Mutating a nanobody against a bacterial aspartate/glutamate racemase family protein

Our target, a bacterial protein of the aspartate/glutamate racemase family, has this sequence: MLISGLNKKARSITKVGLLGTKFTMEQDFYKKRLLVEHNIETIIPEPDDIDTIHKIIFKELVFGTIKEESKKAYLRIIDKLMIRGAQGVILGCTEIPLLINEENCMVPVFDTTYLHEEQAVKLALK

The binder is a nanobody, and it starts as: QVQLVESGGGLVQAGGSLKVSCAASGRTSSDFDMAWFRQAPGKEREFVSGIYVDGYELYADSVKGRFTISRDNTKNTVSLQMDSLKPEDTAVYYCAAIDPKIFGIPIAEFYQYWGQGTQVTVSS

The site is mostly helical, taking in target K72, L75, R76, D79, K80, M82 and I83, plus M106 on a loop. From the binder's CDR2, Y52 hydrogen-bonds to D79, D54 forms salt bridges with K72 and R76, Y56 lies against R76 and K80, and L58 joins framework F47 on I83. From CDR3, the backbones of G104 and I105 also bond to D79, while F103, P106, I107 and F110 supply nonpolar contacts. Numbering runs sequentially along each chain and follows no antibody scheme.

Nothing here is measured in a lab: a model predicts the structures, and its rating of the interface decides each outcome. Every trial mutates the best design so far, the incumbent, and is compared with it.

We begin with Y52→F/I105→L, and predicted binding is greatly reduced. The model cannot place this variant reliably, so we have no new contacts to read. Phenylalanine lacks the hydroxyl that Y52 offers target D79, a plausible cause, but I105 also rests on D79 and changes along with it.

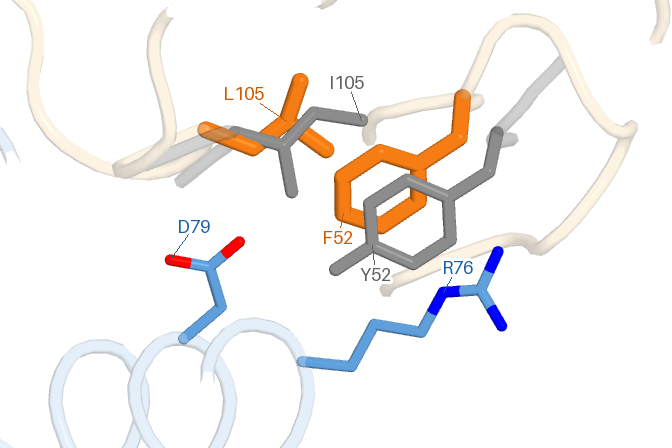
Y52→F/I105→L near target R76 and D79, with old side chains in gray, new ones in orange and target residues in blue. Each close-up shows one of several predicted models, with close polar atoms joined by dashes; only those that persist from model to model count as bonds in the text.

Trial 2, D54→F/I107→F/F110→L, is far less likely to bind, by the model. Again no dependable pose emerges. Phenylalanine cannot replace the salt bridges of D54 to target K72 and R76, and the side chains meeting target M82 and M106 change shape too. Any of these could be responsible.

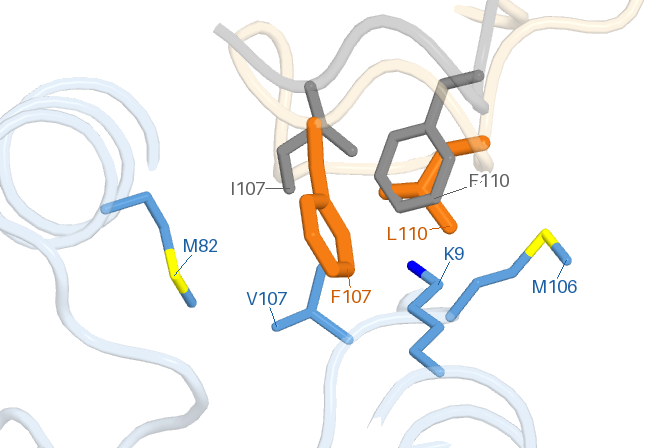
I107→F/F110→L beside target K9, M82, M106 and V107.

Next comes G104→H/I105→Y/I107→L, which the calculation strongly disfavors. In the incumbent, this stretch holds target D79 through its backbone and leans on M82. Two added rings may be hard to fit there, though the variant's placement is too uncertain to tell.

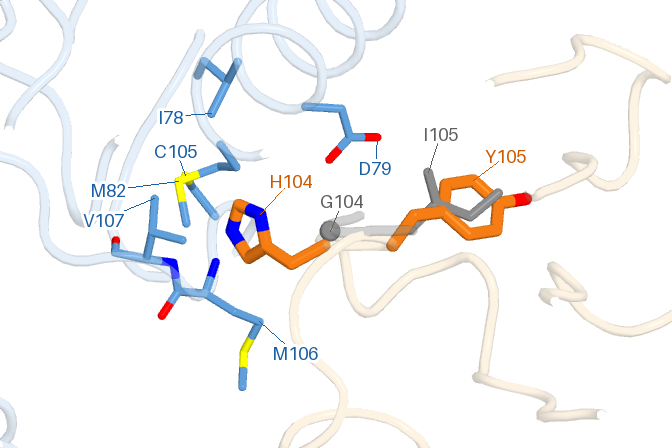
G104→H/I105→Y among target I78, D79, M82 and M106.

With the single mutation I107→N, predicted affinity falls. Isoleucine sits against target M82, whereas asparagine only grazes it. A polar amide is probably a poor partner for a greasy methionine.

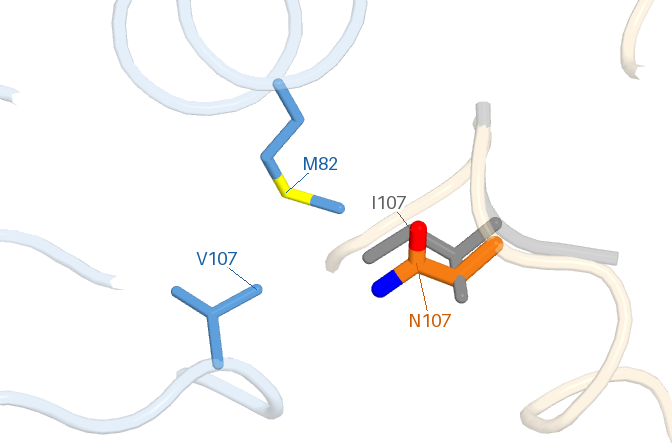
I107→N next to target M82 and V107.

Trial 5 is G104→R, and predicted binding is essentially unchanged. Glycine's backbone hydrogen bond to target D79 gives way to a salt bridge with the same residue. The arginine also lies along target L75, I78 and C105 and bonds to the backbones of L75 and C105, while binder I105 stops packing against D79. Gains and losses seem to cancel, and the starting design remains the incumbent.

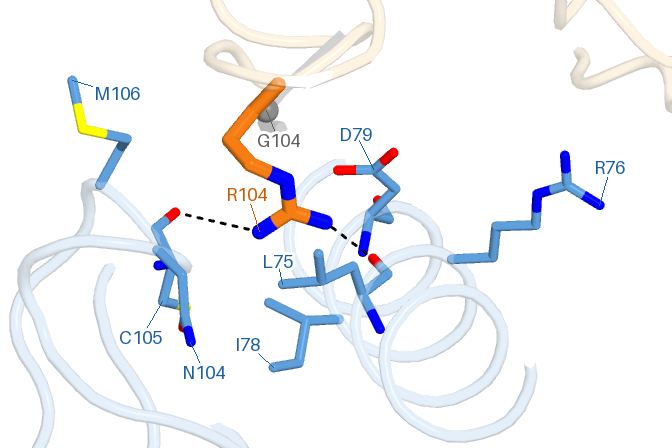
G104→R with target L75, I78, D79 and C105.

D99→S/F103→Y outperforms the incumbent in silico and takes its place. Binder position 99 has no steady target contact before or after. The ring at 103 keeps target L75 but leaves K72, and binder I107 comes off target M82. These contacts do not explain the gain, and neither mutation can claim it alone.

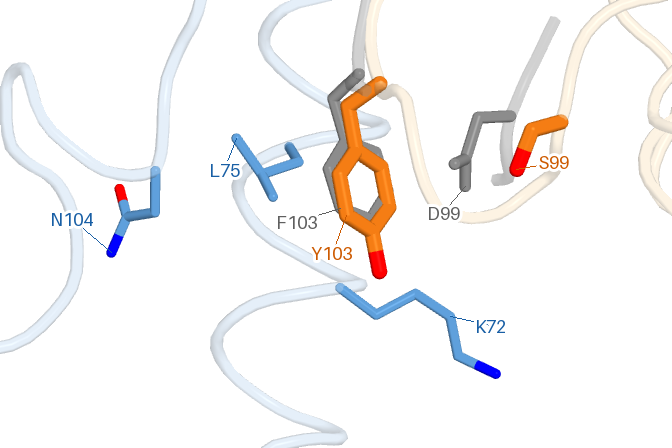
D99→S/F103→Y with target K72, L75 and N104.

In trial 7, E57→P/F110→V, predicted affinity rises, so both mutations carry forward. Neither residue at 57 steadily touches the target, and valine meets target M106 as phenylalanine did. Elsewhere, binder Y103 now reaches target K72, and binder P106 and I107 both settle against M82. Proline may stiffen CDR2, or the smaller valine may let CDR3 sit closer.

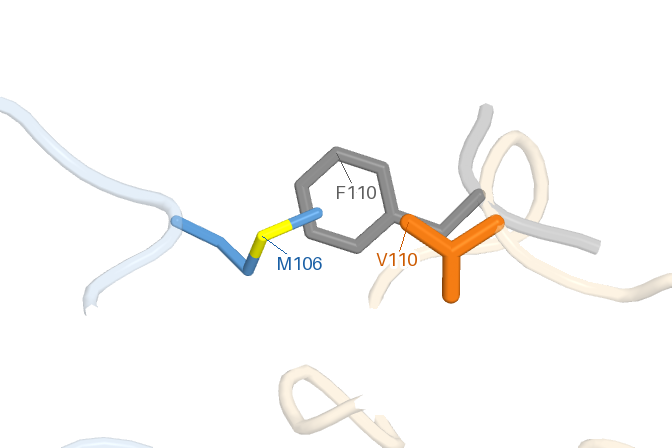
F110→V beside target M106.

Y103→F/V110→A comes out about level in the calculation, and the incumbent stays. Phenylalanine covers target K72 and L75 just as tyrosine does, while alanine hardly reaches target M106. Unless the two effects offset each other, neither the hydroxyl at 103 nor bulk at 110 seems to matter much.

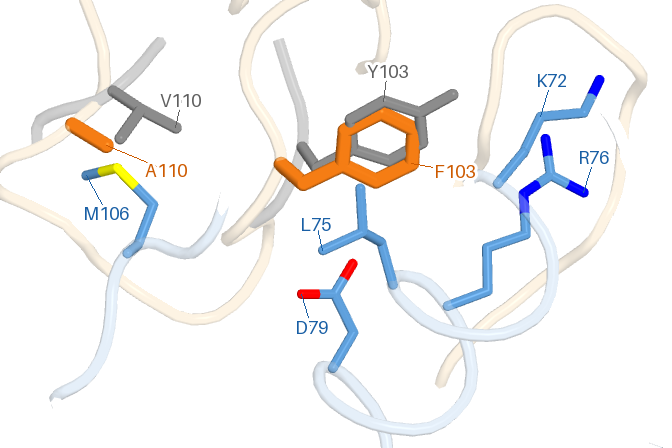
Y103→F/V110→A with target K72, L75 and M106.

Now take P106→N. Predicted binding drops sharply. The binder's proline nestles against target D79, M82 and I83, and with asparagine the model finds no convincing arrangement. Proline probably offers both a nonpolar surface for the helix and a rigid backbone next to the residues that bond to D79.

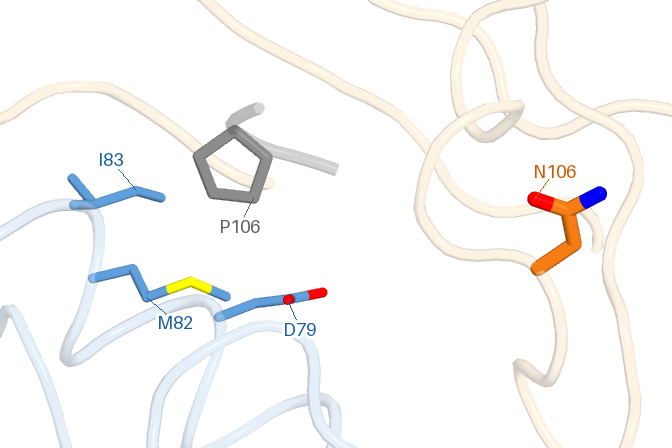
P106→N, laid onto the earlier design's pose, with target D79, M82 and I83.

Trial 10, Y52→A/I107→M, underperforms in silico by a wide margin. Alanine loses the hydrogen bond to target D79 and nearly all contact with R76. Methionine keeps target M82 and trades target M106 for V107. Nearby, binder Y56 gains target R76, and binder L58 shifts from K80 to D79. The missing tyrosine is the likelier cause, although it is not tested alone.

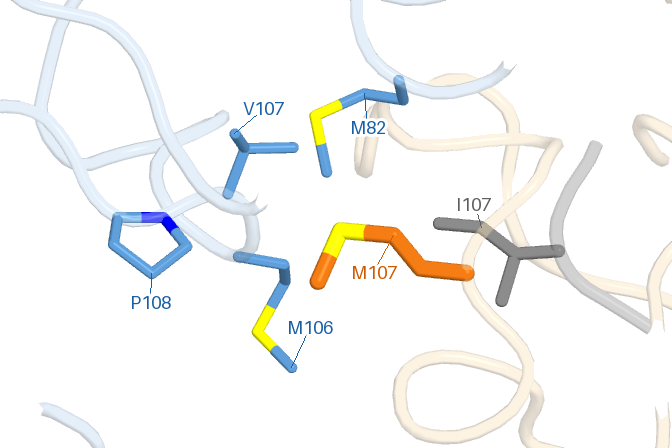
I107→M among target M82, M106, V107 and P108.

For Y103→D/G104→A, predicted binding is reduced. Aspartate retains target L75 but loses the ring's contact with K72, despite its complementary charge. Alanine touches target M106, but glycine's backbone bond to D79 is gone. Either loss could count.

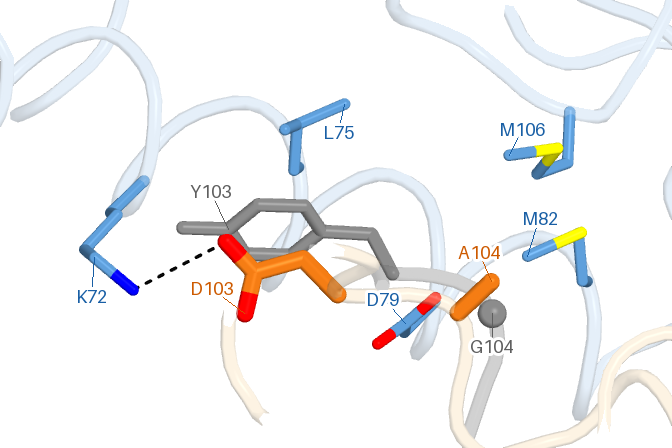
Y103→D/G104→A near target K72, L75, D79 and M106.

Trial 12 combines Y52→F/D54→E/I107→V and is strongly disfavored by the calculation. There is no trustworthy pose to inspect. Chemically, we remove the hydroxyl that serves target D79, lengthen the acid paired with R76, and shorten the side chain on target M82 and M106. Y52→F has now appeared in two large setbacks, which makes it a suspect.

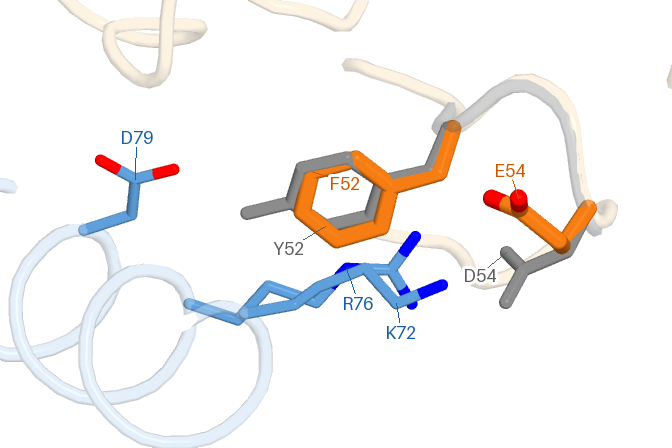
Y52→F/D54→E, laid onto the earlier design's pose, with target K72, R76 and D79.

G104→V, on its own, makes the nanobody less likely to bind, by the model. Like alanine, valine touches target M106 and gives up the backbone bond to D79. Size alone is an unlikely reason, since the larger arginine is tolerated. Arginine, however, supplies a salt bridge to D79, so keeping some polar link to that aspartate may be what matters.

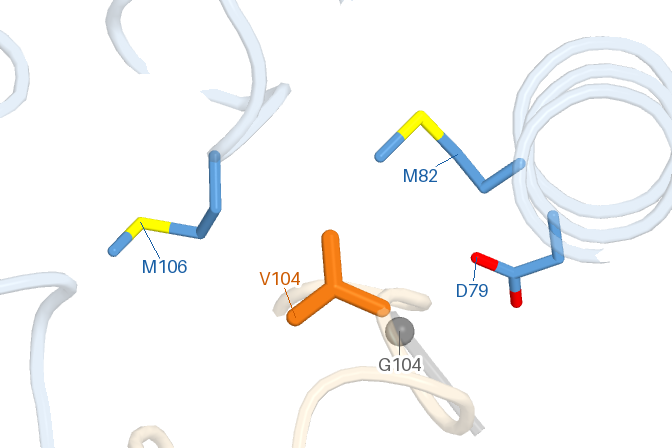
G104→V beside target D79, M82 and M106.

Trial 14 brings D33→N/V53→S/I98→V, one mutation in each CDR. Predicted binding is improved, and this becomes the incumbent. None of these positions holds a steady target contact in either design, so the contacts offer no explanation. An indirect effect on loop shape is possible.

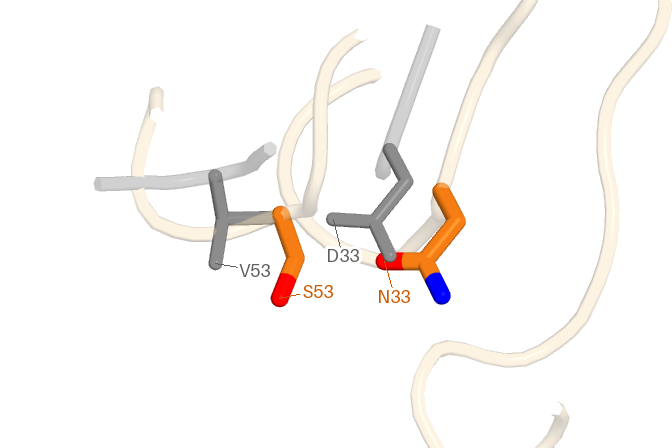
D33→N/V53→S, with no target residue close enough to be drawn.

With Y52→P/Y103→N, predicted affinity falls steeply. Proline abandons the contacts Y52 makes with target R76 and D79. Asparagine keeps target L75 and bonds to the backbone of target N104, but loses K72 and R76. Binder G104 also loses its bond to D79. New packing, by binder L58 and I105 on D79 and binder I107 on target M106, apparently cannot make up for two rings and two hydrogen bonds.

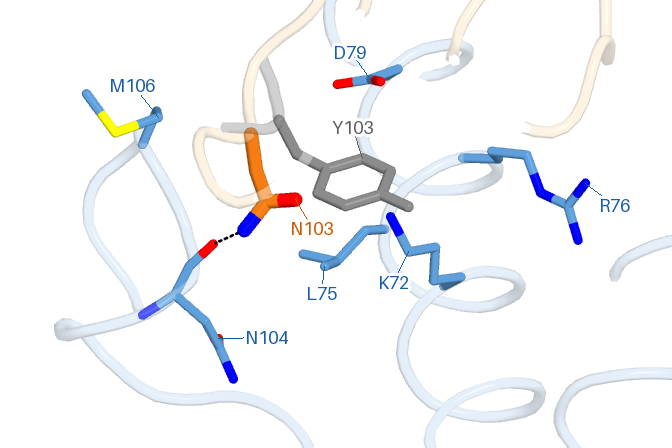
Y103→N with target K72, L75, R76 and N104.

Trial 16 is D54→E alone. The calculation favors it, and it carries forward. In the incumbent, aspartate pairs only with target R76, while glutamate, one methylene longer, bridges to both K72 and R76. Binder I107 also picks up target L6, although binder Y56 lets go of K80. The extra reach plausibly suits two long, basic side chains. The result also suggests that the drop in trial 12 owes more to its other mutations.

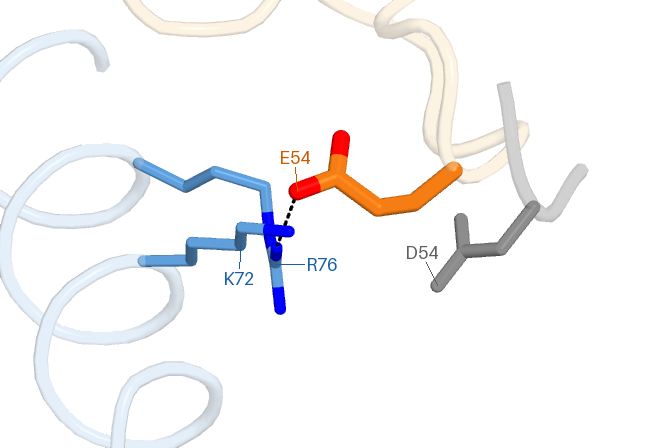
D54→E with target K72 and R76.

Y103→I/E109→Y greatly underperforms in silico. Where the tyrosine at 103 spans target K72, L75 and R76, isoleucine meets only L75. Binder E109 forms a salt bridge with target K9 in the incumbent, and its replacement merely brushes target M106. Binder I107 loses target L6 as well. The lost ring and the lost charge may both contribute.

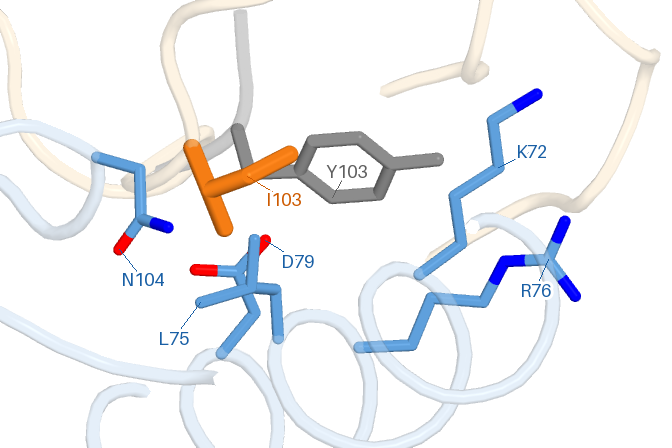
Y103→I near target K72, L75 and R76.

In trial 18, Y59→F/I107→L, predicted binding holds about steady, and the incumbent is kept. Either ring at 59 only skims target I83. Leucine stays on target M82 while losing L6 and M106, which suggests that those two contacts add little from this position.

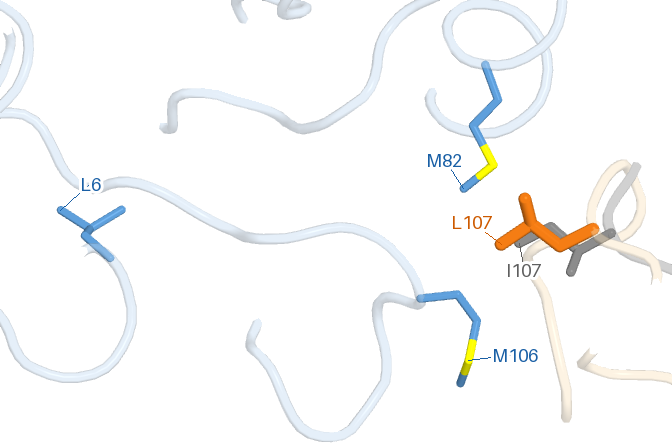
I107→L with target L6, M82 and M106.

The best design overall is therefore the one from trial 16, carrying D33→N/V53→S/D54→E/E57→P/I98→V/D99→S/F103→Y/F110→V. By the model, it is far more likely to bind than the start, and its interface is predicted with confidence.

Its sequence is: QVQLVESGGGLVQAGGSLKVSCAASGRTSSDFNMAWFRQAPGKEREFVSGIYSEGYPLYADSVKGRFTISRDNTKNTVSLQMDSLKPEDTAVYYCAAVSPKIYGIPIAEVYQYWGQGTQVTVSS

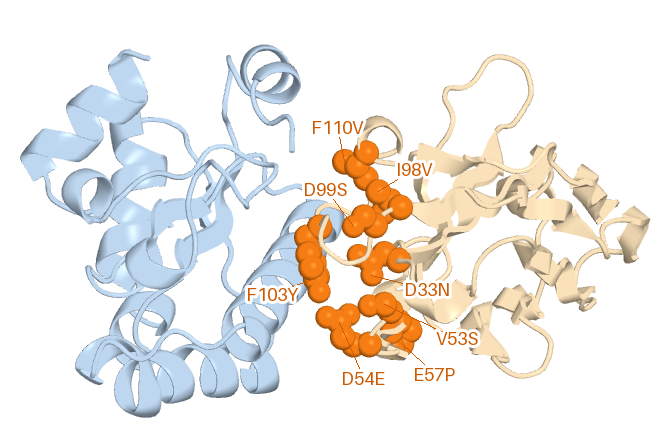
The whole final complex, with the target in pale blue, the binder in pale orange and side chains that differ from the start as orange spheres.

So what does this target want from a binder? The predictions favor polar partners around target D79: the hydroxyl of binder Y52 and the backbones of G104 and I105. Every variant lacking Y52 fares far worse, although each carries other mutations too. For target K72 and R76, they favor glutamate at binder position 54, with an aromatic ring at 103 lying across those side chains and L75. Binder E109, paired with target K9, looks worth keeping, though it is never changed alone.

On the nonpolar side, the predictions favor proline at binder position 106 and an aliphatic residue such as isoleucine or leucine at 107, facing target M82. Binder F47 and L58 cover target I83 and Y56 rests on R76, all untested, while a small nonpolar side chain appears sufficient at 110. The calculation disfavors asparagine at binder 106 or 107, valine at 104, and combinations that strip the ring from 52 or 103. It also favors some sets of mutations that make no steady target contact, so the loop residues around the interface deserve attention too.